DUF3768 domain-containing protein, a bacterial target.

Target sequence: MHDENATQMAALNGQARRSFDGCRVVITQGIQALGEASISSVLSAVRQFDAFTCDNDPFGEQDFGQITHDGHSIFWKFDYYDLDFTMHSPDPSDPSVTARILTVMLAEEY

Starting nanobody, with both chains numbered sequentially from their first residue: QVQLQESGGGLVQAGGSLRLSCAASGYTVSTGKNGWYRQAPGKEREFVAAIYSGGSTRYADSVKGRFTISRDNAKNTVYLQMNSLKPEDTAVYYCAALVMSRGIKLYWGQGTQVTVSS

A model of the two together, with the target as the first chain:
Amino acid sequence: MHDENATQMAALNGQARRSFDGCRVVITQGIQALGEASISSVLSAVRQFDAFTCDNDPFGEQDFGQITHDGHSIFWKFDYYDLDFTMHSPDPSDPSVTARILTVMLAEEY
Amino acid sequence: QVQLQESGGGLVQAGGSLRLSCAASGYTVSTGKNGWYRQAPGKEREFVAAIYSGGSTRYADSVKGRFTISRDNAKNTVYLQMNSLKPEDTAVYYCAALVMSRGIKLYWGQGTQVTVSS
């Protein structure tokens, strides 16, 4: 069983990922180069992602994953900053001190 | 090939300290998500601490304030500083790395025994 803070992290990350609310969504140059229709399909796939396993999400925080689109391997990933974007968040499980960035990128860009 | 090599376990008196090390090769620790788990005899493996690629950390409630996870990017090593140790901290401690390279894959160290005597 995951710890209580991991459950909170998964709830915050999942809500933000599915809604794009409570985070800033960033797409990289590689994703932008795919074109508007592909960008839309990729973002929809990220919002609908549910393929978490004990091998790819062992901490149970639902904070990154991998999808495939038209033969491209694509990562999505949360990063946690303080509210001023000057350093890492002091407590990623506390949204009152955390700014979430959801980055969608080609695997080769990472 | 990713490898994790743990060290620093041992026998220590209650109230004492130990520092565990996890020397990593085959990936850069600052690009992965690294953590520590522990398993006491007859119990499930439980989360202890994690350090995210961006440097944020998270701790199990049972160790918060006593344990500190950190990393040294120049040595490609992750640490767990364990202070104010209690008999209930006795366990095999495992380093774990979730690596994003050609895919997302979990790697484990071999484990190191920590025994806290009263």

Every structure and every verdict on binding below was computed by structure prediction; none was measured.

### Variant 1: Thr31Ile and Gly55Asn

The first variant was built on the starting nanobody, which served as the initial parent sequence. It combined two substitutions, Thr31Ile in CDR1 and Gly55Asn in CDR2. In the parent sequence, the backbone of Thr31 hydrogen-bonded to target Tyr110, while Gly55 only brushed target His88.

Together, the substitutions were predicted to make the nanobody bind the target worse, so the parent sequence was kept. Neither Ile31 nor Asn55 could be placed reliably against the target. One plausible reason is that greasy Ile31 offered no polar group to a site where the contact had been a hydrogen bond, but the pair was not separated.

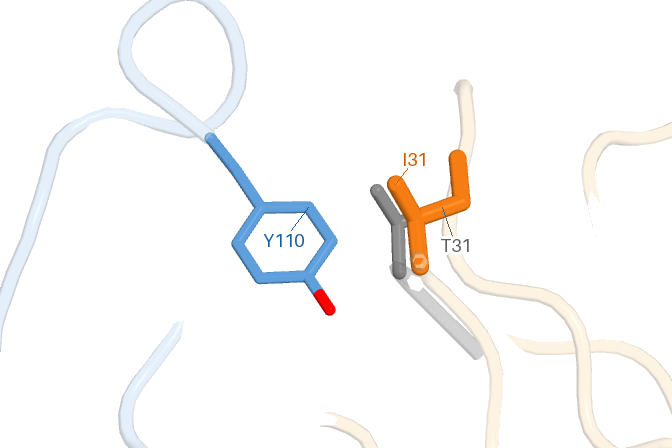
Close-up of Thr31Ile near target Tyr110, with the old side chain in gray, the new one in orange and the target in blue. Throughout, dashed lines are the polar contacts of just the one model drawn; a bond that most other predictions lack is treated as absent in the text.

### Variant 2: Thr31Arg and Gly35Ala

This variant carried two CDR1 substitutions, Thr31Arg and Gly35Ala. Thr31 made its backbone hydrogen bond to target Tyr110, and Gly35 lay close to target Phe59 without real packing.

Recognition of the target was predicted to be improved over the parent sequence, and the double variant became the new parent. Arg31 kept the backbone hydrogen bond and added one from its side chain to the backbone of Tyr110. Ala35 now packed against Phe59, as did binder residues Leu98 and Leu106. Some contacts were lost, including a hydrogen bond from binder Tyr37 to the backbone of target Pro58. The likely gain was a polar contact at one position and added nonpolar surface at the other, though their shares are unknown.

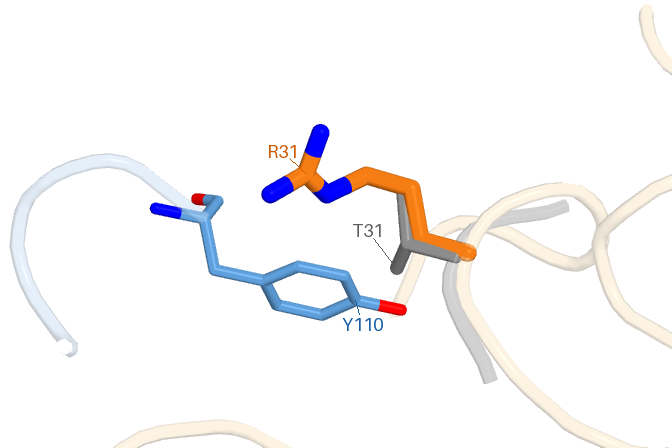
Close-up of Thr31Arg beside target Tyr110.

### Variant 3: Arg58Ser

The single substitution Arg58Ser fell in CDR2. Arg58 formed salt bridges with target Asp3 and Glu61 and packed against target Asn5.

In the computed comparison of Arg58Ser with the parent sequence, the advantage lay with the parent by a large margin, and Arg58 was retained. Ser58 had no dependable placement at the interface. The probable reason is charge: serine is short and neutral, so it cannot replace a cation facing two acidic target residues.

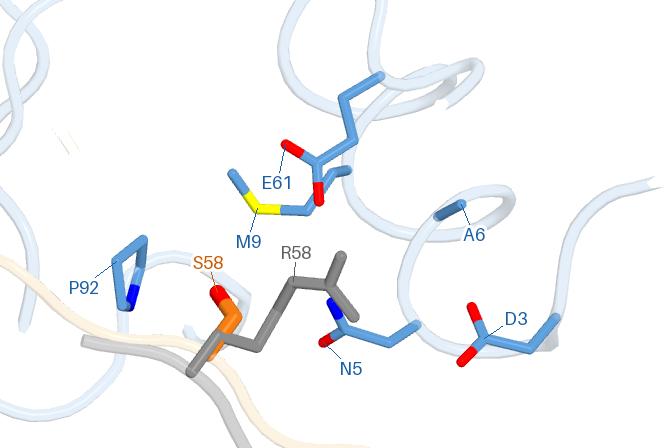
Close-up of Arg58Ser, with target residues Asp3, Asn5, Ala6, Met9, Glu61 and Pro92.

### Variant 4: Ser56Pro and Arg102Tyr

Ser56Pro in CDR2 was paired with Arg102Tyr in CDR3. The Ser56 side chain hydrogen-bonded to the backbone of target Tyr80 and Ser89 and packed on target Pro92. Arg102 used its own backbone to hydrogen-bond to target Gln66.

With both substitutions in place, predicted binding fell, and the parent sequence stood. Pro56 packed against Tyr80, His88 and Pro92, but the hydrogen bonds were gone, and Tyr102 kept no lasting contact with the target. Proline has no side-chain hydroxyl, which probably explains the loss at position 56; how much each substitution cost remains open.

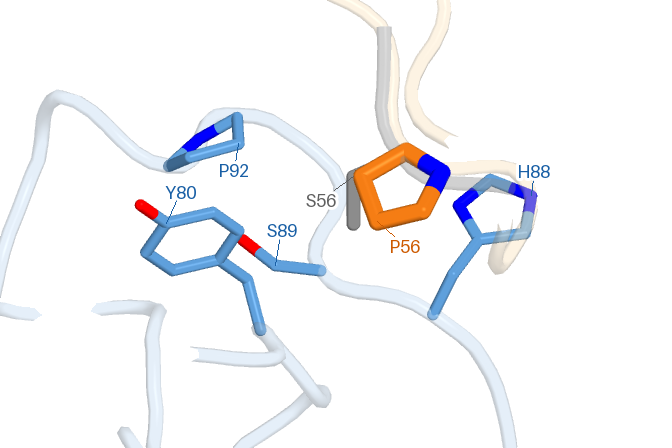
Close-up of Ser56Pro, with target residues Tyr80, His88, Ser89 and Pro92.

### Variant 5: Arg31Met and Gly55Tyr

Arg31Met altered the CDR1 residue that hydrogen-bonded to target Tyr110 through both its backbone and its side chain. Gly55Tyr introduced an aromatic ring in CDR2, where glycine had only grazed target His88.

Association with the target was predicted to be disfavored relative to the parent sequence, which was carried forward unchanged. Met31 kept the backbone hydrogen bond and packed on Tyr110, and Tyr55 packed on His88. Elsewhere, binder Ser53 lost its hydrogen bond to target Lys77, and Leu98 lost its packing on target Phe59. Methionine cannot supply the polar side-chain contact that arginine made, a likely part of the cost, but Tyr55 may have contributed.

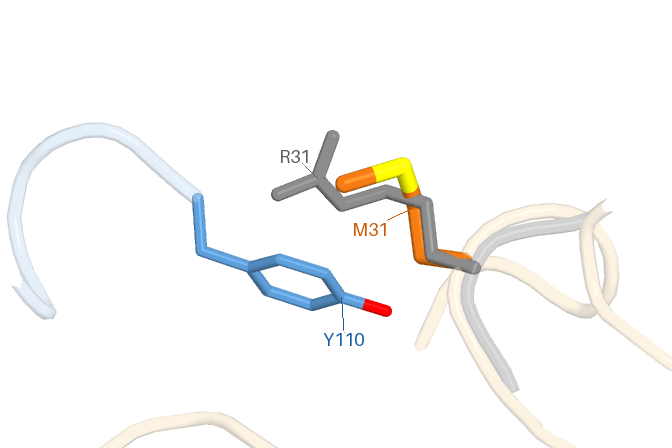
Close-up of Arg31Met beside target Tyr110.

### Variant 6: Gly54Thr and Leu106Gly

Here Gly54Thr in CDR2 was combined with Leu106Gly in CDR3. Gly54 sat near target Asp79 and His88 with little contact, whereas Leu106 packed on target Pro58 and Phe59.

For this binder, the two substitutions together were predicted to help binding by a large margin, and they were carried into the new parent sequence. Thr54 packed on Asp79, Tyr80 and Tyr81 and hydrogen-bonded through its side chain to the backbone of Tyr80. Gly106 gave up leucine's packing but formed a backbone-to-backbone hydrogen bond with target Asp55. Binder Ser53 also gained a hydrogen bond to Asp79. New polar contacts probably outweighed the lost nonpolar ones, although the result cannot be divided between the two positions.

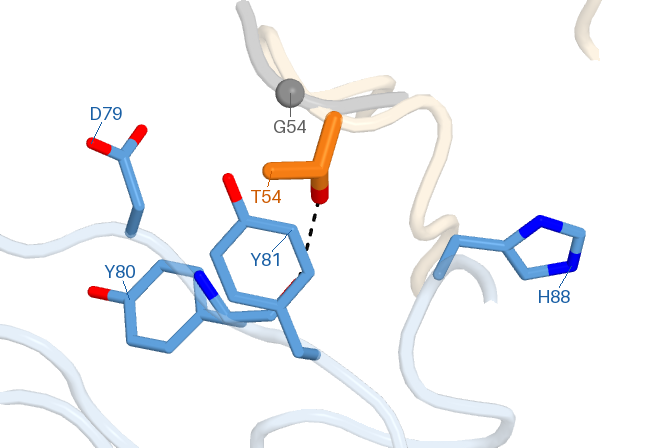
Close-up of Gly54Thr, with target residues Asp79, Tyr80, Tyr81 and His88.

### Variant 7: Gly32Ala

Gly32Ala was a small substitution in CDR1, at a residue with no steady contact with the target.

The substitution was predicted to make the nanobody bind about as well as before, no better and no worse, and the parent sequence was left as it was. Ala32 likewise made no steady contact, while binder Leu98 regained packing on target Phe59. A single added methyl group away from the target would be expected to matter little.

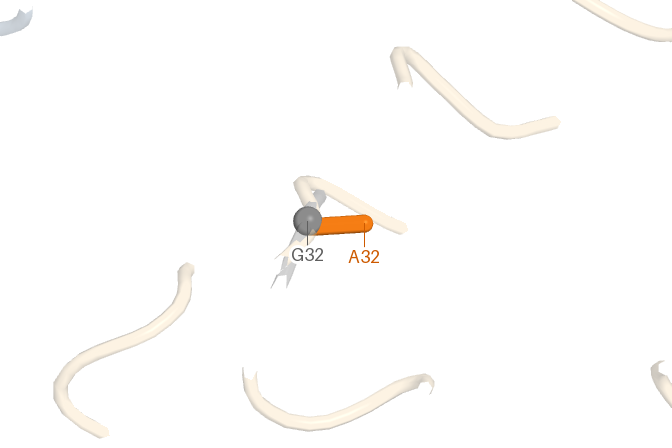
Close-up of Gly32Ala, where no target residue lies close enough to be drawn.

### Variant 8: Tyr59Phe and Gly106Leu

Tyr59Phe, at the end of CDR2, was joined by Gly106Leu, which restored the starting residue in CDR3. The backbone of Tyr59 hydrogen-bonded to target Asn5, and Gly106 shared its backbone-to-backbone hydrogen bond with target Asp55.

In this variant, recognition of the target was predicted to be far poorer than in the parent sequence, which was retained. Phe59 only skimmed Asn5. Leu106 recovered packing on target Pro58 and Phe59 but lost the bond to Asp55. Binder Ile104 and Trp108 also lost some packing. The losses suggest that leucine's nonpolar contacts did not compensate for the missing hydrogen bonds, but the two substitutions were not tested apart.

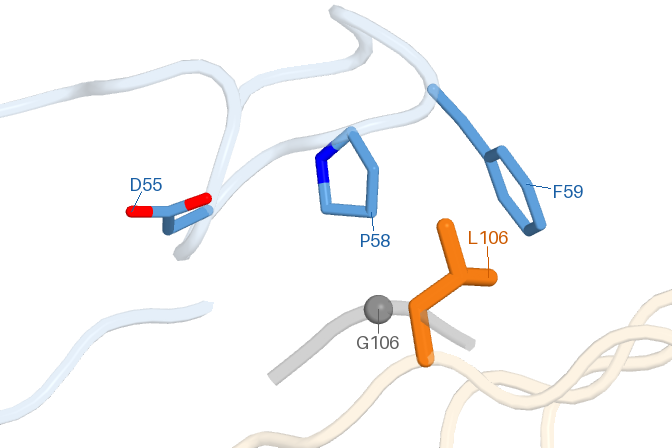
Close-up of Gly106Leu, with target residues Asp55, Pro58 and Phe59.

### Variant 9: Ser101Leu

Ser101Leu replaced a small polar residue in CDR3 with a larger nonpolar one. Ser101 came near target Phe75 but hardly engaged it.

Set against the parent sequence, Ser101Leu was predicted to be roughly a tie, so the parent was not replaced. Leu101 made no more of Phe75 than serine had, and binder Thr54 lost its packing on target Tyr80. The added nonpolar surface apparently found no partner on the target.

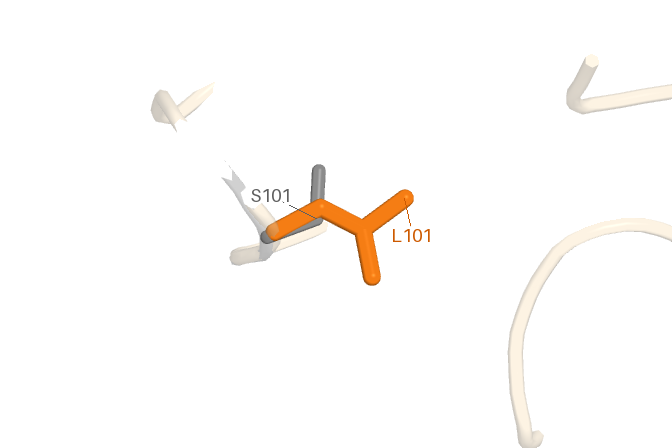
Close-up of Ser101Leu, where no target residue is near enough to be drawn.

### Variant 10: Leu98Asn and Ile104Phe

Two nonpolar CDR3 residues were changed together, by Leu98Asn and Ile104Phe. Leu98 packed on target Pro58 and Phe64. Ile104 packed on target Asn56, Phe64, Gly65, Gln66 and Phe75.

Predicted binding fell with these substitutions, and the parent sequence was kept. Asn98 contacted Pro58, Phe59 and Phe64, and Phe104 touched the same five residues as isoleucine. The backbone hydrogen bond from binder Arg102 to Gln66 was lost. A polar asparagine is probably a poorer match for this nonpolar patch than leucine, but the contacts do not settle which substitution did the harm.

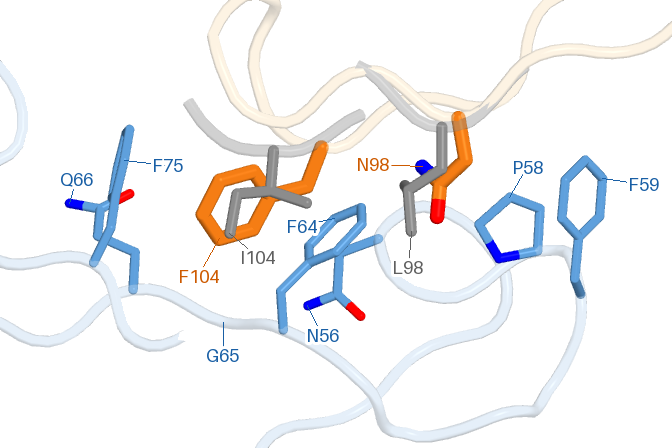
Close-up of Leu98Asn and Ile104Phe, with target residues Asn56, Pro58, Phe59, Phe64, Gly65, Gln66 and Phe75.

### Variant 11: Ala97Lys

Ala97Lys placed a long, charged side chain in CDR3, where alanine sat close to target Phe59 with minimal contact.

For the nanobody carrying Ala97Lys, association with the target was predicted to be strongly disfavored relative to the parent sequence, and Ala97 was retained. Lys97 could not be positioned with confidence. Its length and charge were probably ill suited to a spot occupied by a small nonpolar residue beside an aromatic ring.

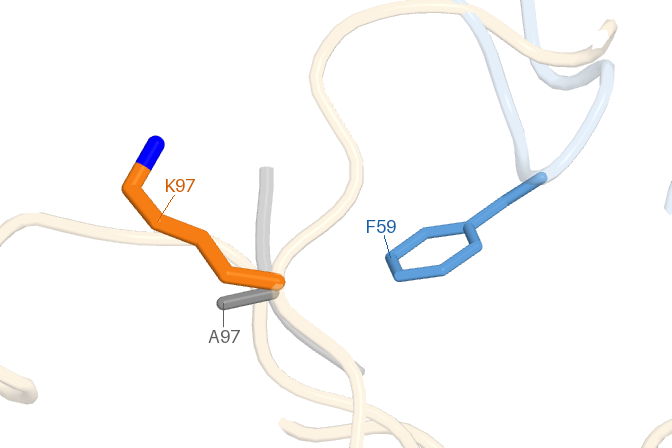
Close-up of Ala97Lys near target Phe59, with the variant laid onto the earlier design's pose.

### Variant 12: Ser56Phe

Ser56Phe put an aromatic ring at the CDR2 position where the serine side chain hydrogen-bonded to the backbone of target Tyr80 and Ser89 and packed on Ser89 and Pro92.

The substitution was predicted to hinder binding, and the parent sequence was unchanged. Phe56 packed on His88 and Pro92 but made neither hydrogen bond. Binder Tyr52 lost packing on Tyr80 and Pro92, and Ser53 lost its hydrogen bond to target Asp79, although Arg58 gained one to target Asn5. A nonpolar ring cannot replace the serine hydroxyl, and its bulk may have disturbed the neighboring residues.

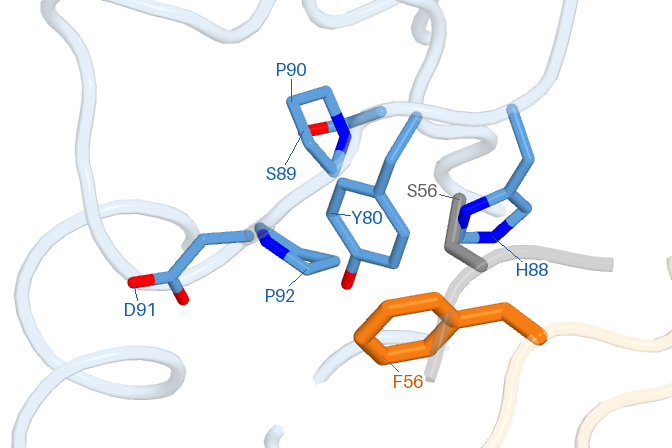
Close-up of Ser56Phe, with target residues Tyr80, His88, Ser89, Pro90, Asp91 and Pro92.

### Variant 13: Gly55Glu and Ala96Trp

Gly55Glu in CDR2 was combined with Ala96Trp in CDR3. Gly55 barely met target His88, and Ala96 packed on target Phe59.

The pair was predicted to make the nanobody bind the target much worse, and the parent sequence was carried on. Glu55 gained no firm contact, while Trp96 packed on target Pro58 instead of Phe59. Binder Lys33 lost its packing on Phe59, and Leu98 exchanged Pro58 for target Asn56. The much larger tryptophan probably displaced nearby contacts, though the contribution of Glu55 is unresolved.

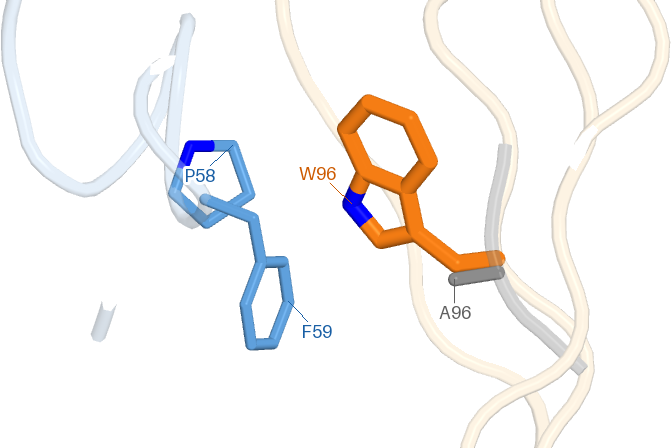
Close-up of Ala96Trp, with target residues Pro58 and Phe59.

### Variant 14: Gly32Gln and Ala97Pro

Gly32Gln in CDR1 was introduced with Ala97Pro in CDR3. Gly32 had no steady target contact, and Ala97 lay just within reach of target Phe59.

Recognition of the target was predicted to be far poorer than in the parent sequence, which remained in use. Neither new residue had a trustworthy position. The contacts do not explain the size of the loss or show which substitution caused it.

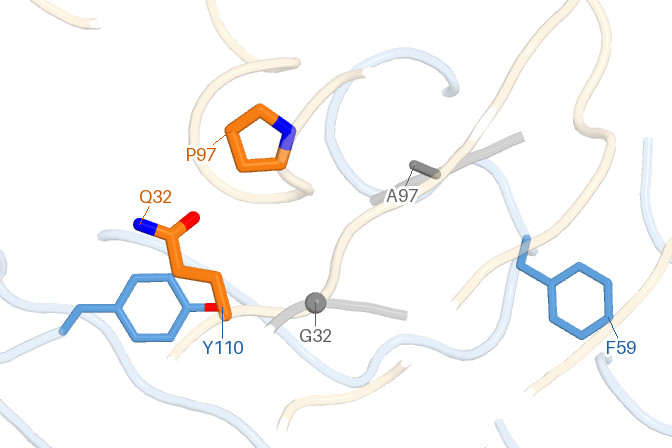
Close-up of Gly32Gln and Ala97Pro, with target residues Phe59 and Tyr110.

### Variant 15: Ala35Leu

Ala35Leu enlarged a nonpolar CDR1 side chain that already packed on target Phe59.

Compared with the parent sequence, Ala35Leu held the predicted advantage, and it was adopted into the new parent. Leu35 still packed on Phe59, joined by binder Leu98. Binder Arg45 gained a backbone-to-backbone hydrogen bond with target His2, while Lys33 lost its packing on Phe59. The likely reason is size: leucine offers the aromatic ring more nonpolar surface than alanine.

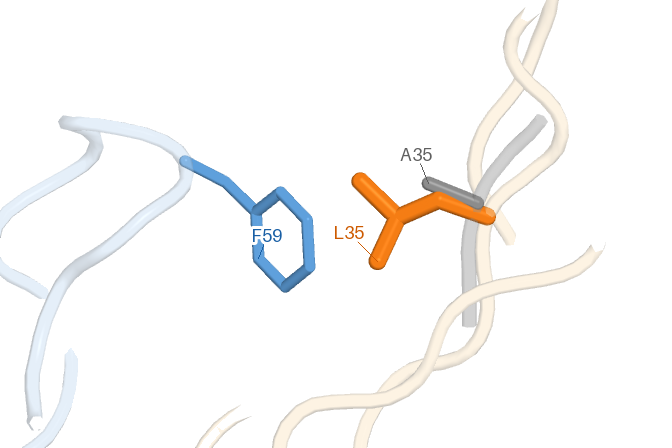
Close-up of Ala35Leu beside target Phe59.

### Variant 16: Ser56Tyr

Ser56Tyr tested a ring bearing a hydroxyl at CDR2 position 56. Ser56 still hydrogen-bonded to the backbone of target Tyr80 and Ser89 and packed on Ser89 and Pro92.

With Ser56Tyr in place, binding was predicted to fall, and Ser56 was kept. Tyr56 packed on His88 and Pro92 without either hydrogen bond. Binder Arg45 and Phe47 lost backbone hydrogen bonds to target His2, despite a new one from Arg58 to target Asn5. Tyrosine does carry a hydroxyl, so its greater size is the likelier problem.

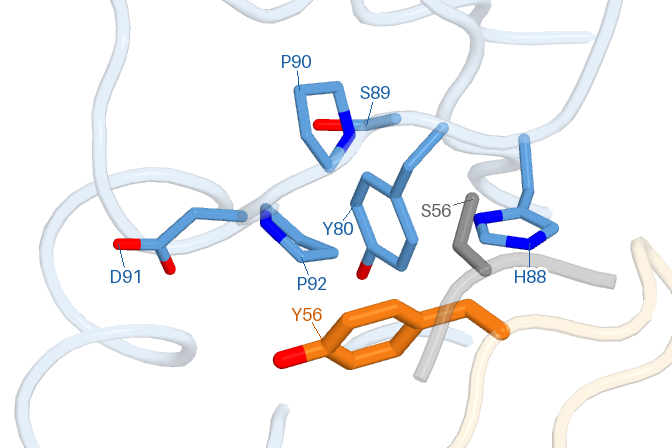
Close-up of Ser56Tyr, with target residues Tyr80, His88, Ser89, Pro90, Asp91 and Pro92.

### Variant 17: Lys33Trp and Gly103Tyr

Lys33Trp in CDR1 was paired with Gly103Tyr in CDR3. Lys33 formed salt bridges with target Glu61 and Asp63, and Gly103 made only slight contact with target Gln66 and Phe75.

Association with the target was predicted to be strongly disfavored relative to the parent sequence, which was retained. Neither aromatic residue settled into a reliable position. Tryptophan is neutral and cannot maintain the salt bridges, a probable part of the loss, but the effect of Tyr103 was not isolated.

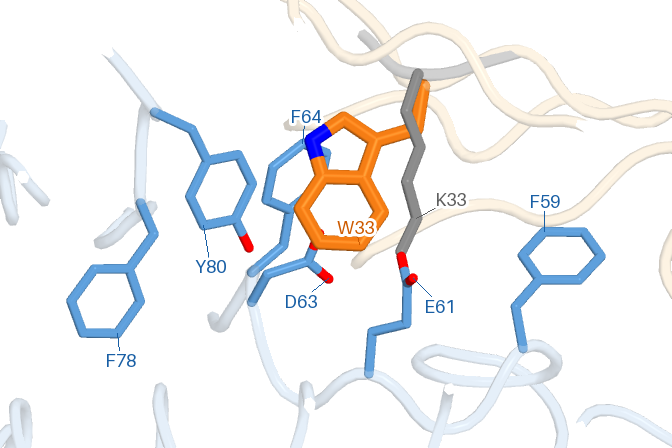
Close-up of Lys33Trp, laid onto the earlier design's pose, with target residues Phe59, Glu61, Asp63, Phe64, Phe78 and Tyr80.

### Variant 18: Ile104Met

Ile104Met exchanged one nonpolar CDR3 side chain for another. Ile104 packed on target Asn56, Phe64, Gly65, Gln66 and Phe75.

Ile104Met was predicted to hinder binding, and the parent sequence was kept. Met104 packed only on Phe64 and Phe75, and the backbone hydrogen bond from binder Arg102 to Gln66 disappeared. Methionine is similarly nonpolar, so the difference probably lies in shape rather than polarity.

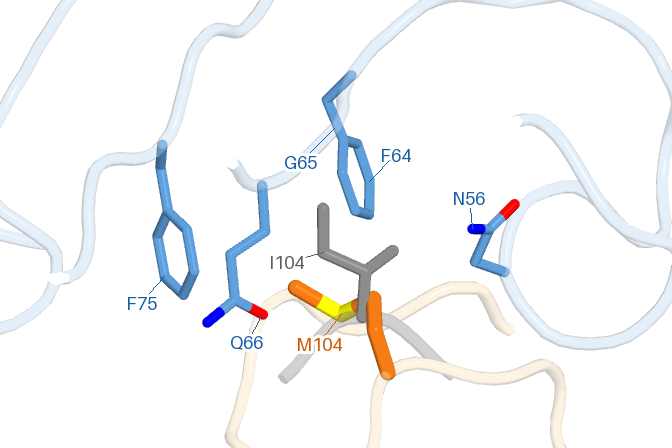
Close-up of Ile104Met, with target residues Asn56, Phe64, Gly65, Gln66 and Phe75.

### Final design and design lessons

The overall best was the parent sequence established by Ala35Leu. It differed from the starting nanobody by Thr31Arg, Gly35Leu, Gly54Thr and Leu106Gly, and it was predicted to bind far better than that starting point.

Final design: QVQLQESGGGLVQAGGSLRLSCAASGYTVSRGKNLWYRQAPGKEREFVAAIYSTGSTRYADSVKGRFTISRDNAKNTVYLQMNSLKPEDTAVYYCAALVMSRGIKGYWGQGTQVTVSS

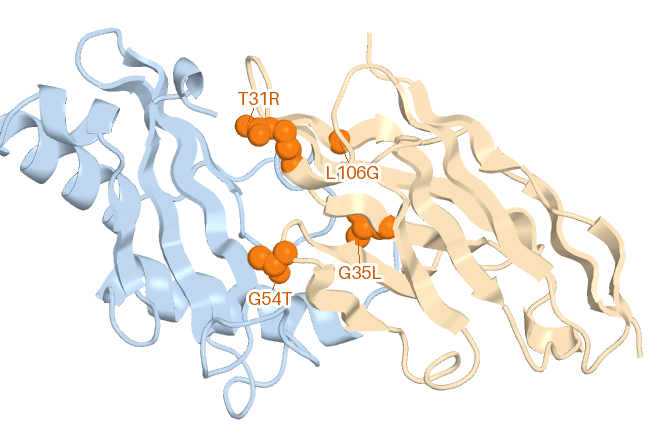
The whole final complex, with the target in pale blue, the binder in pale orange and the side chains that differ from the start shown as orange spheres.

The predictions favor a binder that places positive charge against the target's acidic residues. Arg58, facing Asp3 and Glu61, is the clearest case, since its replacement alone was costly. Lys33, facing Glu61 and Asp63, appears to play a similar part, although it was changed only alongside Gly103.

Target Phe59 favors nonpolar neighbors. Leucine at position 35 outperformed alanine when tested alone, and isoleucine at 104 outperformed methionine across the patch around Phe64 and Phe75. More bulk is not a general remedy, however: Ala97 did not tolerate lysine, and tryptophan at 96 appeared in a much weaker pair.

Position 56 calls for a small polar side chain that can reach the backbone of Tyr80 and Ser89. Phenylalanine and tyrosine each failed there alone, and proline failed in combination. Arginine at 31 beside Tyr110, threonine at 54 beside Tyr80, and glycine at 106 beside Asp55 all belong to the best design, but each arrived with another substitution, so their separate values are uncertain. Substitutions at position 55 appeared only in weaker pairs, which leaves its role open.

Positions 32 and 101 offered little to gain, as alanine and leucine there were nearly neutral. Overall, the predictions favor keeping the charged and hydrogen-bonding contacts, filling the space beside Phe59 with modest nonpolar groups, and avoiding large side chains where a small one already fits.